Single-residue replacements in a nanobody against ribosomal protein S24e

The target is the 30S ribosomal protein S24e from Bacteroidota, and the binder is a nanobody of 122 residues, with both chains numbered sequentially.

Target sequence: MKKESKILTLHPEGKKGVNISLTRYEQIKKFIIDTVRTKKEISFGALADLAVSKLTGKFDGKVTWYIVTVKLDLEARRMIERIPGTSPHQLRIPAKKPTDPKK

Starting nanobody sequence: QVQLQESGGGLVQAGGSLRLSCAASGNISGEYMEGWYRQAPGKERELVAGILDSGVTEYADSVKGRFTISRDNAKNTVYLQMNSLKPEDTAVYYCAVSLFGGGRSGGGADYWGQGTQVTVSS

All structures, and all gains, losses and neutral results described here, are computed estimates and not measurements.

The first variant changes the starting nanobody in its second binding loop (CDR2), glutamate 58 to threonine. In the model, this replacement weakens the interface with the target. Neither the starting nanobody nor the variant is placed on the target with any certainty, so no contact can be assigned to either side chain. The exchange removes a negative charge and shortens the side chain, which may matter, but the structures cannot confirm it. Glu58 stays in the working design.

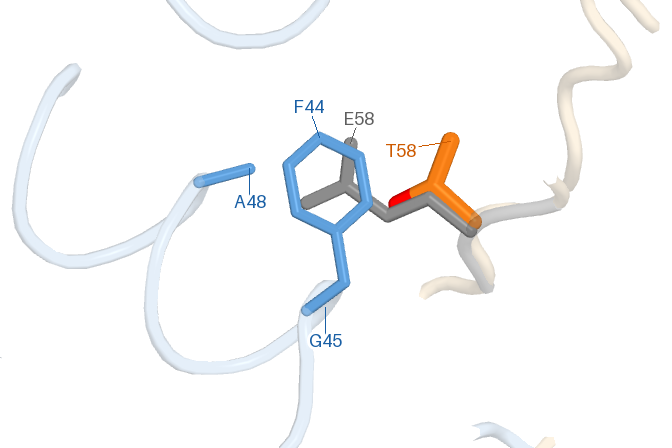
Close-up of glutamate 58 to threonine, with the old side chain in gray, the new one in orange and target residues Phe44, Gly45 and Ala48 in blue; the old binder is laid onto the new pose. Dashes in these pictures mark polar contacts in a single prediction; the text goes by what most predictions agree on, which may be fewer bonds.

The next variant takes the same position from glutamate 58 to aspartate. In summary, the prediction is a neutral change. Aspartate keeps the negative charge on a side chain one carbon shorter, which perhaps explains why so little is altered. The placement on the target is again too uncertain to show what either residue touches, and the working design retains glutamate.

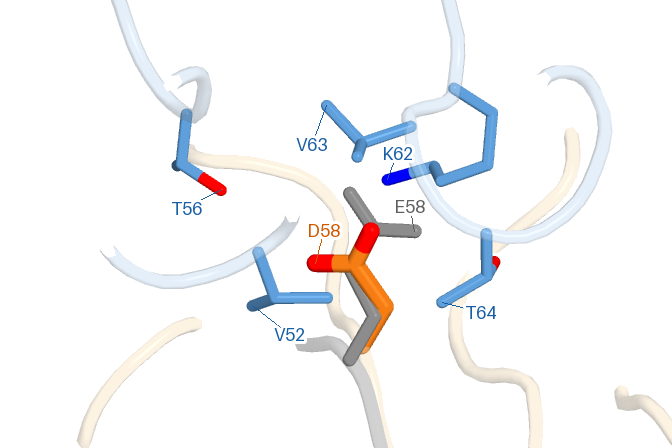
Close-up of glutamate 58 to aspartate, with target residues Val52, Thr56, Lys62, Val63 and Thr64.

Attention moves to the long third loop (CDR3), with phenylalanine 100 to proline. Checked in silico, it looks like a downgrade for the binder. Proline gives up the aromatic ring and stiffens the backbone, and either could plausibly be harmful. With no dependable placement before or after, the contacts cannot say which. Phe100 remains.

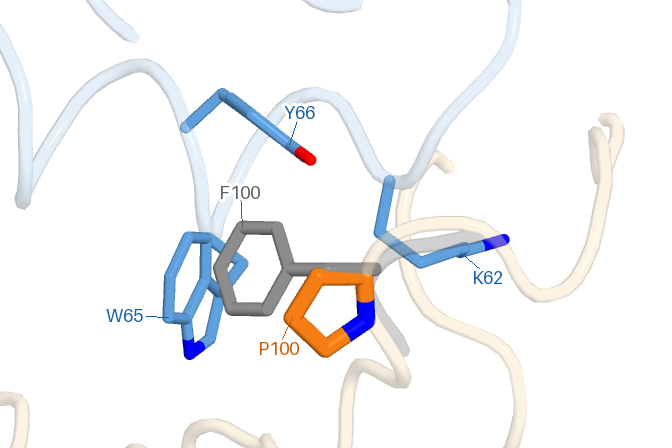
Close-up of phenylalanine 100 to proline, with target residues Lys62, Trp65 and Tyr66; the old binder is laid onto the new pose.

Also in CDR3, the following variant carries serine 98 to threonine. The expected outcome is a more stable complex with the target. Serine 98 had no contact that could be assigned with confidence, whereas Thr98 lightly touches the target's Trp65. Threonine adds one methyl group, which may suit an aromatic neighbor, but so slight a contact does not fully account for the gain. Thr98 enters the working design.

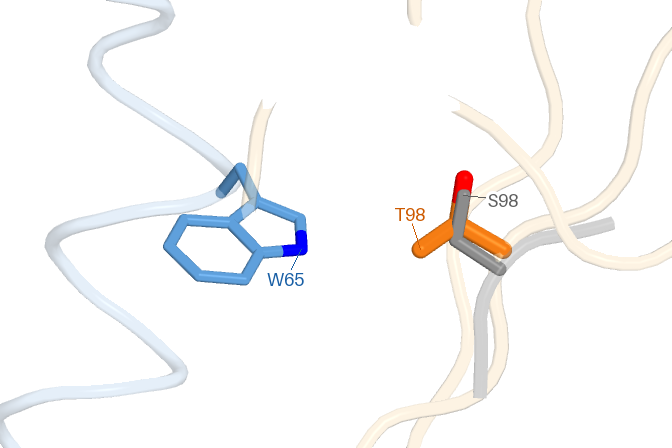
Close-up of serine 98 to threonine, with target residue Trp65.

In the first loop (CDR1), the replacement is methionine 33 to isoleucine. The model says that it strengthens the interface with the target. Met33 only grazes the target's Thr64, while Ile33 lies firmly against both Thr64 and Trp65. Elsewhere, the binder's Glu31 now packs against Val68 and forms a salt bridge with Lys71, and its Phe100 reaches Leu72. A compact, branched hydrophobic side chain appears to suit this spot, although the neighboring gains may contribute as much as the new side chain itself. Ile33 is carried forward.

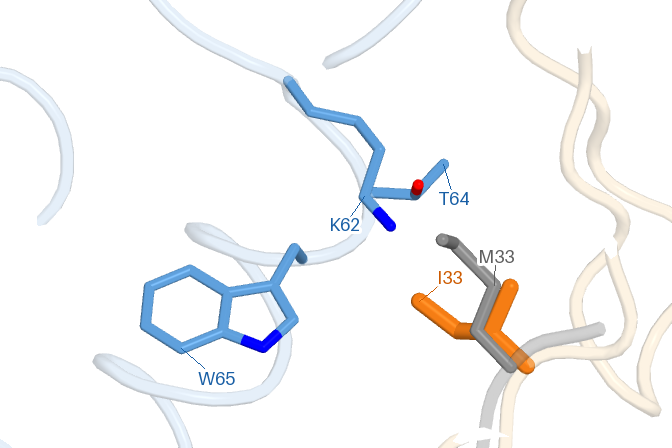
Close-up of methionine 33 to isoleucine, with target residues Lys62, Thr64 and Trp65.

Back in CDR2, the next variant changes valine 56 to threonine. The computed summary is a setback. Val56 sits against Ala48, Asp49 and Val52 on a target helix. Thr56 gains a hydrogen bond to Asp49 and still packs against Val52, but its contact with Ala48 is gone and the whole binder settles in a different pose. The two side chains are similar in size, so the likelier cause is the polar hydroxyl in a largely hydrophobic setting. Val56 is kept.

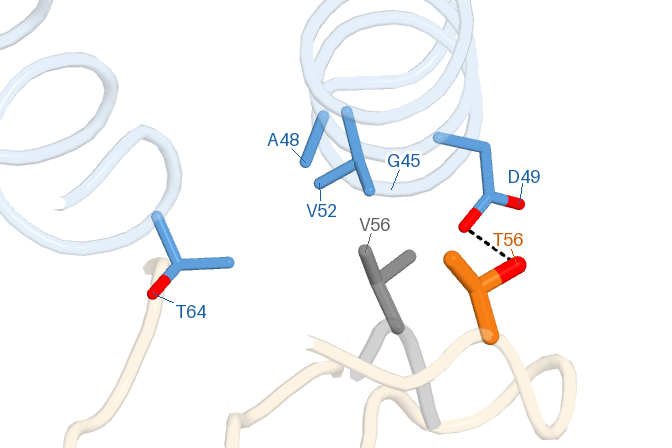
Close-up of valine 56 to threonine, with target residues Gly45, Ala48, Asp49, Val52 and Thr64.

The CDR3 residue phenylalanine 100 is then replaced by methionine. Checked in silico, this too looks like a binder downgrade. In the working design Phe100 packs against Trp65, Val68 and Leu72 of the target; Met100 meets Phe44 instead, in a shifted pose. Methionine is hydrophobic but not aromatic, which suggests that greasiness alone does not replace the ring. Phe100 stays.

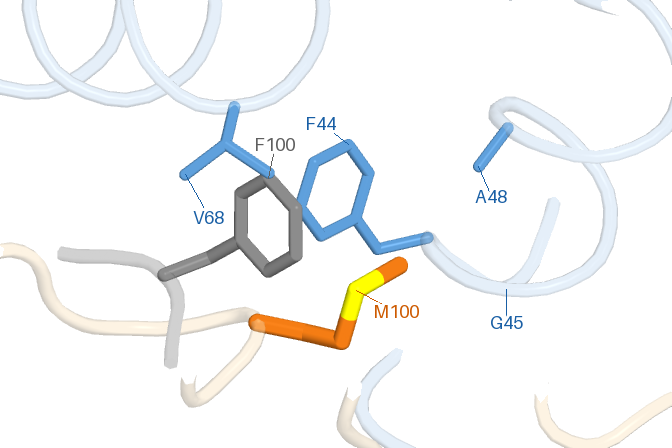
Close-up of phenylalanine 100 to methionine, with target residues Phe44, Gly45, Ala48 and Val68; the old binder is laid onto the new pose.

The next replacement is in CDR2, serine 54 to threonine. The predicted outcome is a stabilized complex with the target. Ser54 makes only passing contact with Gly45, whereas Thr54 packs against both Phe44 and Gly45. Around it, the binder's Glu31 gains packing on Leu72, and its Leu52 exchanges Thr64 for Phe44. The added methyl group probably helps to fill the space beside Phe44. Thr54 joins Thr98 and Ile33 in the working design.

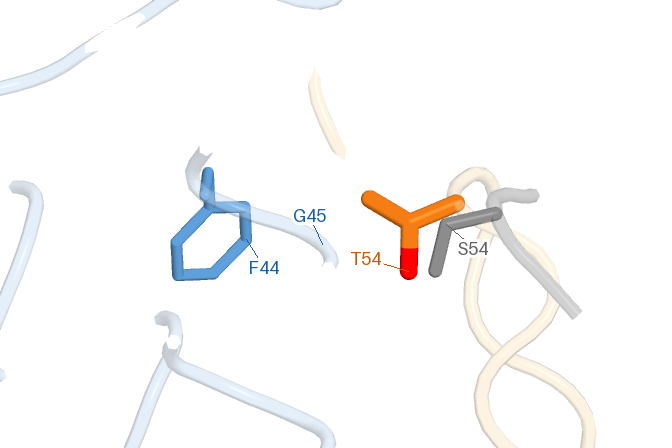
Close-up of serine 54 to threonine, with target residues Phe44 and Gly45.

With Thr54 in place, valine 56 to threonine is examined again. The model now says that it greatly weakens the interface with the target. The pattern repeats: a hydrogen bond to Asp49 appears, packing on Val52 survives, contact with Ala48 disappears and the pose changes. As before, the hydrogen bond seems too little to offset the lost hydrophobic packing. The working design continues with Val56.

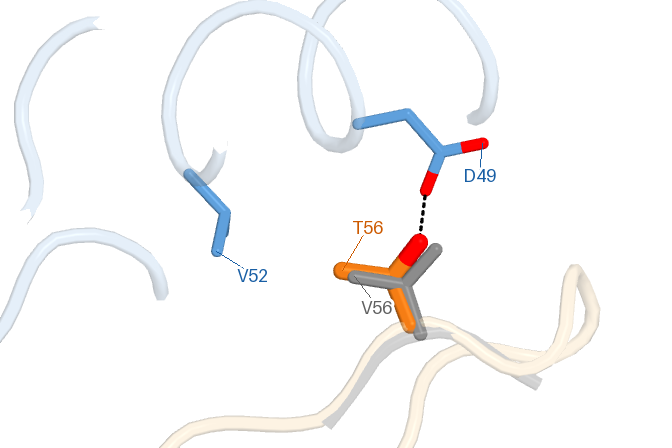
Close-up of valine 56 to threonine in the later background, with target residues Asp49 and Val52; the old binder is laid onto the new pose.

Farther along CDR3, the variant is serine 105 to aspartate. In summary, a setback is expected. Ser105 lightly touches Val18, Asn19 and Trp65 of the target, and Asp105 keeps only the touch on Val18. The new negative charge finds no positively charged partner among its contacts, which may be why it is unwelcome. Ser105 is retained.

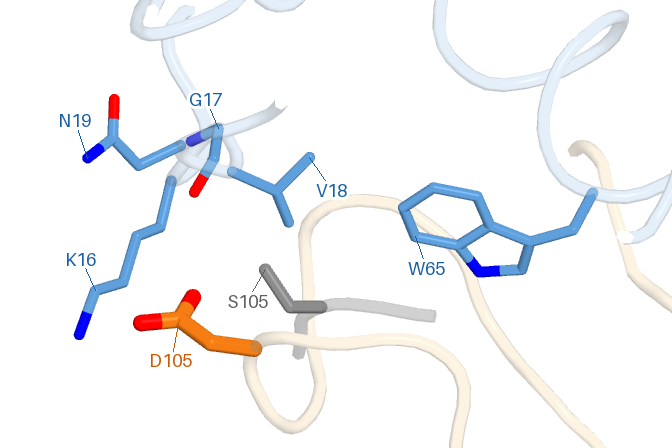
Close-up of serine 105 to aspartate, with target residues Lys16, Gly17, Val18, Asn19 and Trp65.

At the adjacent CDR3 position, glycine 106 is replaced by isoleucine. Checked in silico, it looks like a wash. Gly106 merely brushes Trp65, while Ile106 packs against Ile20, Lys62, Trp65, Tyr66 and Thr69, and the backbone of the binder's Phe100 gains a hydrogen bond to His11. The contacts do not explain why so much added packing brings no predicted benefit. Glycine remains in the working design.

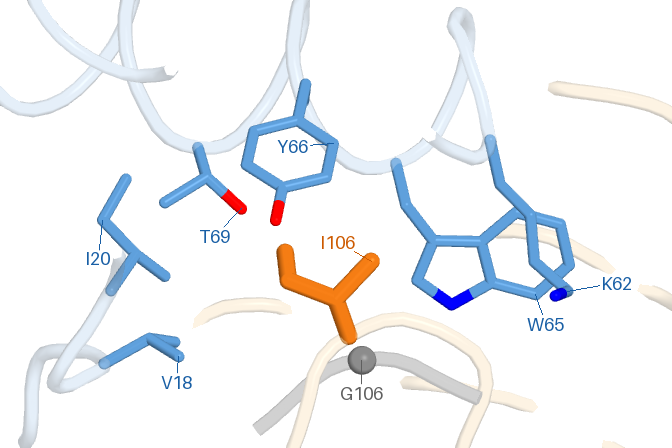
Close-up of glycine 106 to isoleucine, with target residues Val18, Ile20, Lys62, Trp65, Tyr66 and Thr69.

The following variant returns to CDR2 and changes threonine 54 to tyrosine. The computed outcome is a strongly destabilized complex with the target. Tyr54 keeps the contacts with Phe44 and Gly45 and adds Pro88 and His89, yet Glu31 of the binder loses its packing on Leu72. The large ring may be too bulky here, gaining contacts of its own at the expense of those nearby. Thr54 stays.

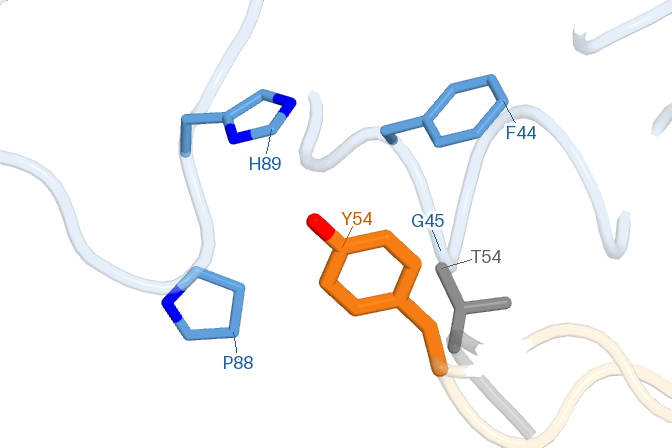
Close-up of threonine 54 to tyrosine, with target residues Phe44, Gly45, Pro88 and His89.

In CDR1, isoleucine 33 is replaced by tyrosine. The model says that this severely weakens the interface with the target. Ile33 packs against Thr64 and Trp65, but with Tyr33 the binder can no longer be placed reliably. Tyrosine is both larger and more polar than isoleucine, and either property could be the problem. The working design holds on to Ile33.

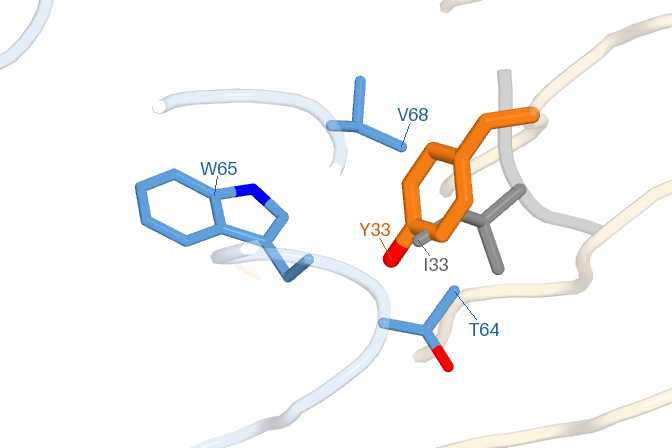
Close-up of isoleucine 33 to tyrosine, with target residues Thr64, Trp65 and Val68.

Position 105 in CDR3 is revisited with serine 105 to phenylalanine. The summary is a large predicted setback. The light touches of Ser105 on Val18, Asn19 and Trp65 give way to a complex without a trustworthy pose. A big aromatic side chain is probably too bulky for a place where serine makes only glancing contact. Ser105 is kept.

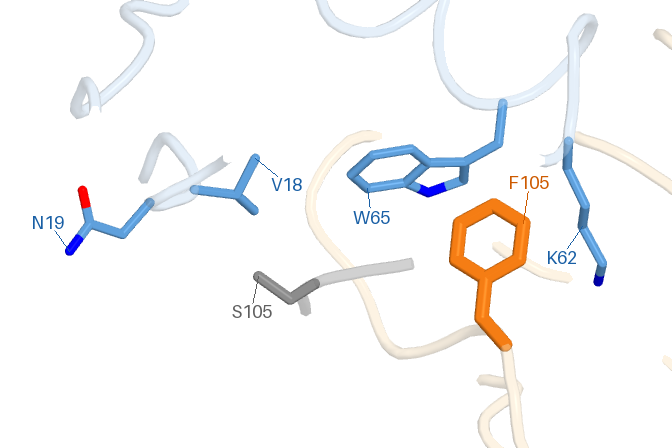
Close-up of serine 105 to phenylalanine, with target residues Val18, Asn19, Lys62 and Trp65; the variant is laid onto the earlier design's pose.

Another CDR3 glycine is tested with glycine 107 to tryptophan. Checked in silico, it looks like a wash. Gly107 has only a faint contact with Lys62, and Trp107 has no lasting contact with the target at all. The side chain presumably points away from the interface, where its size neither helps nor harms. Gly107 remains.

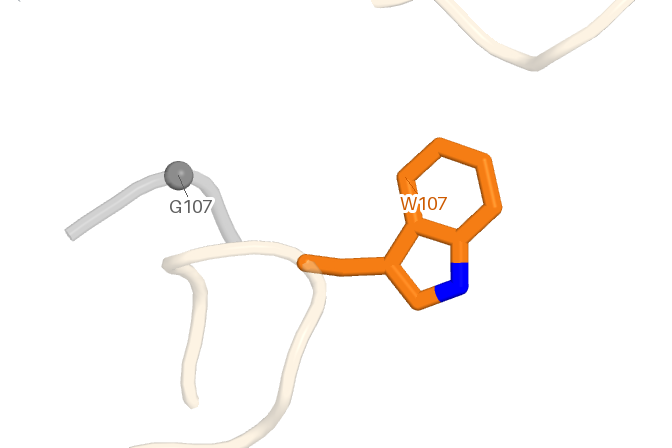
Close-up of glycine 107 to tryptophan, with no target residue close enough to be drawn; the old binder is laid onto the new pose.

CDR2 is then altered by valine 56 to methionine. The expected outcome is a markedly destabilized complex with the target. Val56 packs against Ala48, Asp49 and Val52; with Met56, no reliable placement is found. Since methionine is also hydrophobic, its longer, unbranched shape is the likelier difficulty. Val56 stays in place.

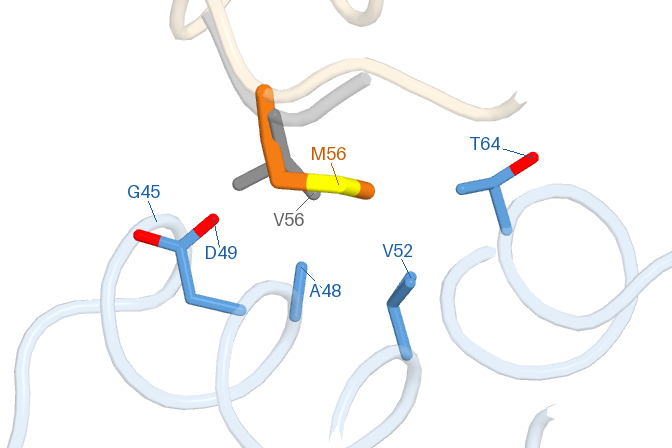
Close-up of valine 56 to methionine, with target residues Gly45, Ala48, Asp49, Val52 and Thr64.

The next variant changes CDR1, glutamate 31 to leucine. The model says that it weakens the interface with the target by a wide margin. Glu31 packs against Val68 and Leu72 and forms a salt bridge with Lys71, despite lying near the like-charged Glu75. Leu31 keeps Val68 and gains Phe44, but it cannot form the salt bridge, and Thr54 of the binder loses its packing on Phe44. Losing the charge pair with Lys71 probably costs more than relief from Glu75 returns. Glu31 is retained.

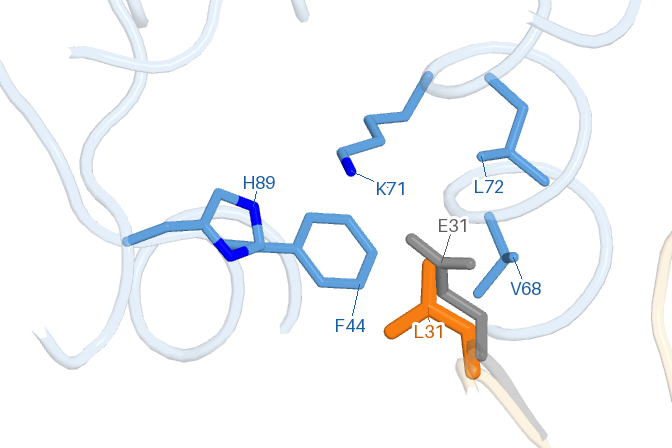
Close-up of glutamate 31 to leucine, with target residues Phe44, Val68, Lys71, Leu72 and His89.

In CDR3, serine 105 is replaced by threonine. In summary, the prediction is a neutral change. Thr105 preserves the light touches on Val18, Asn19 and Trp65 and adds another on Ile20. The replacement is small and still uncharged, which fits the lack of effect. Ser105 remains in the working design.

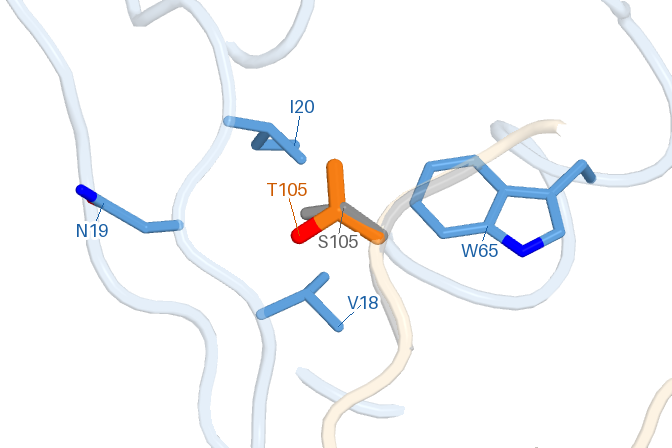
Close-up of serine 105 to threonine, with target residues Val18, Asn19, Ile20 and Trp65.

Finally, valine 56 in CDR2 is changed to arginine. Checked in silico, it looks like a severe binder downgrade. The firm packing on Ala48, Asp49 and Val52 is reduced to light touches on Asp49, Val52 and Thr64, in a different pose. Arginine could in principle pair with Asp49, but no salt bridge appears, and its long, charged side chain seems ill suited to this small hydrophobic site. Val56 is kept.

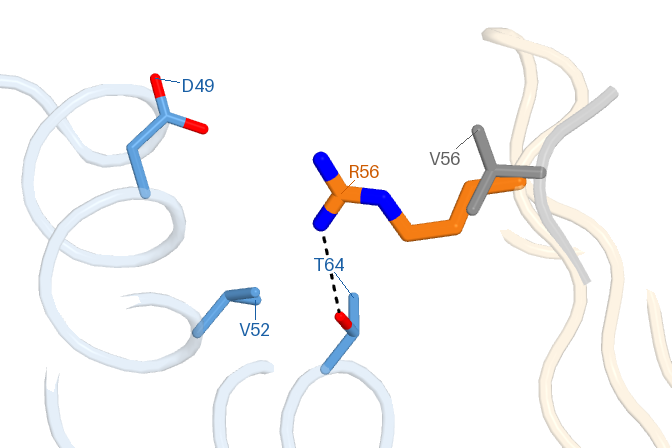
Close-up of valine 56 to arginine, with target residues Asp49, Val52 and Thr64; the old binder is laid onto the new pose.

The best design overall is therefore the one that combines isoleucine 33, threonine 54 and threonine 98. It is predicted to be far better than the starting nanobody, and its pose on the target is modelled with confidence.

Final nanobody sequence: QVQLQESGGGLVQAGGSLRLSCAASGNISGEYIEGWYRQAPGKERELVAGILDTGVTEYADSVKGRFTISRDNAKNTVYLQMNSLKPEDTAVYYCAVTLFGGGRSGGGADYWGQGTQVTVSS

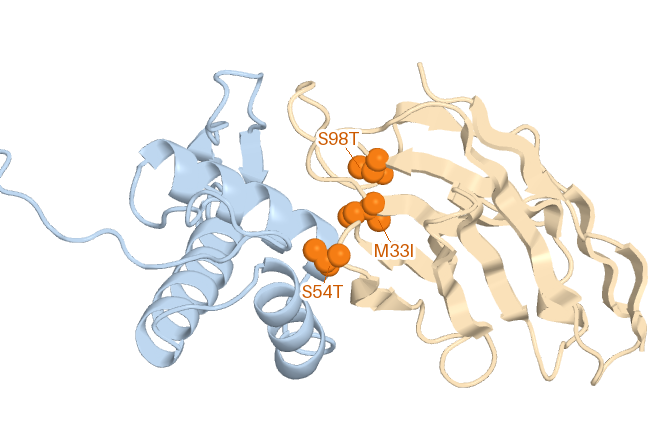
The whole final complex, with the target in pale blue, the binder in pale orange and the side chains that differ from the start as orange spheres.

Taken together, the predictions favor a binder that lays compact hydrophobic side chains along the target's helices and adds a few well-placed polar contacts. Position 56 is the most demanding: valine fits against Ala48, Asp49 and Val52, whereas threonine, methionine and arginine are all predicted to be worse. Position 33 favors isoleucine against Thr64 and Trp65, over both methionine and tyrosine. Position 54 favors threonine beside Phe44 and Gly45, with serine apparently too small and tyrosine too large. At position 100, phenylalanine serves Trp65, Val68 and Leu72 better than methionine; proline also fares worse, though it was tried only before the pose was clear.

Charge helps where it has a partner. Glutamate 31 pairs with Lys71, and leucine is a poor substitute. Glutamate 58 packs on Lys62 and its side chain hydrogen-bonds to Thr64 and to the backbone of Val63 and Thr64 in the final model. Aspartate was neutral there and threonine worse, but both were tried before a confident pose existed, so that lesson is tentative. Leu47 on Lys62, Leu52 on Phe44 and Val68, and a backbone hydrogen bond between Gly101 and Lys16 complete the interface, although none of these three binder positions was varied.

The edge of CDR3 is more permissive, within limits. Position 105 accepts serine or threonine but not aspartate or phenylalanine, and larger side chains at 106 and 107 bring no predicted gain. Threonine at 98 is favored over serine for reasons the contacts only partly show. What the predictions advise against is bulk at positions 33, 54 and 105, polar or long side chains at 56, and the loss of the negative charge at 31. New contacts alone are a poor guide: isoleucine 106 and tyrosine 54 both add them, and neither is expected to improve the binder.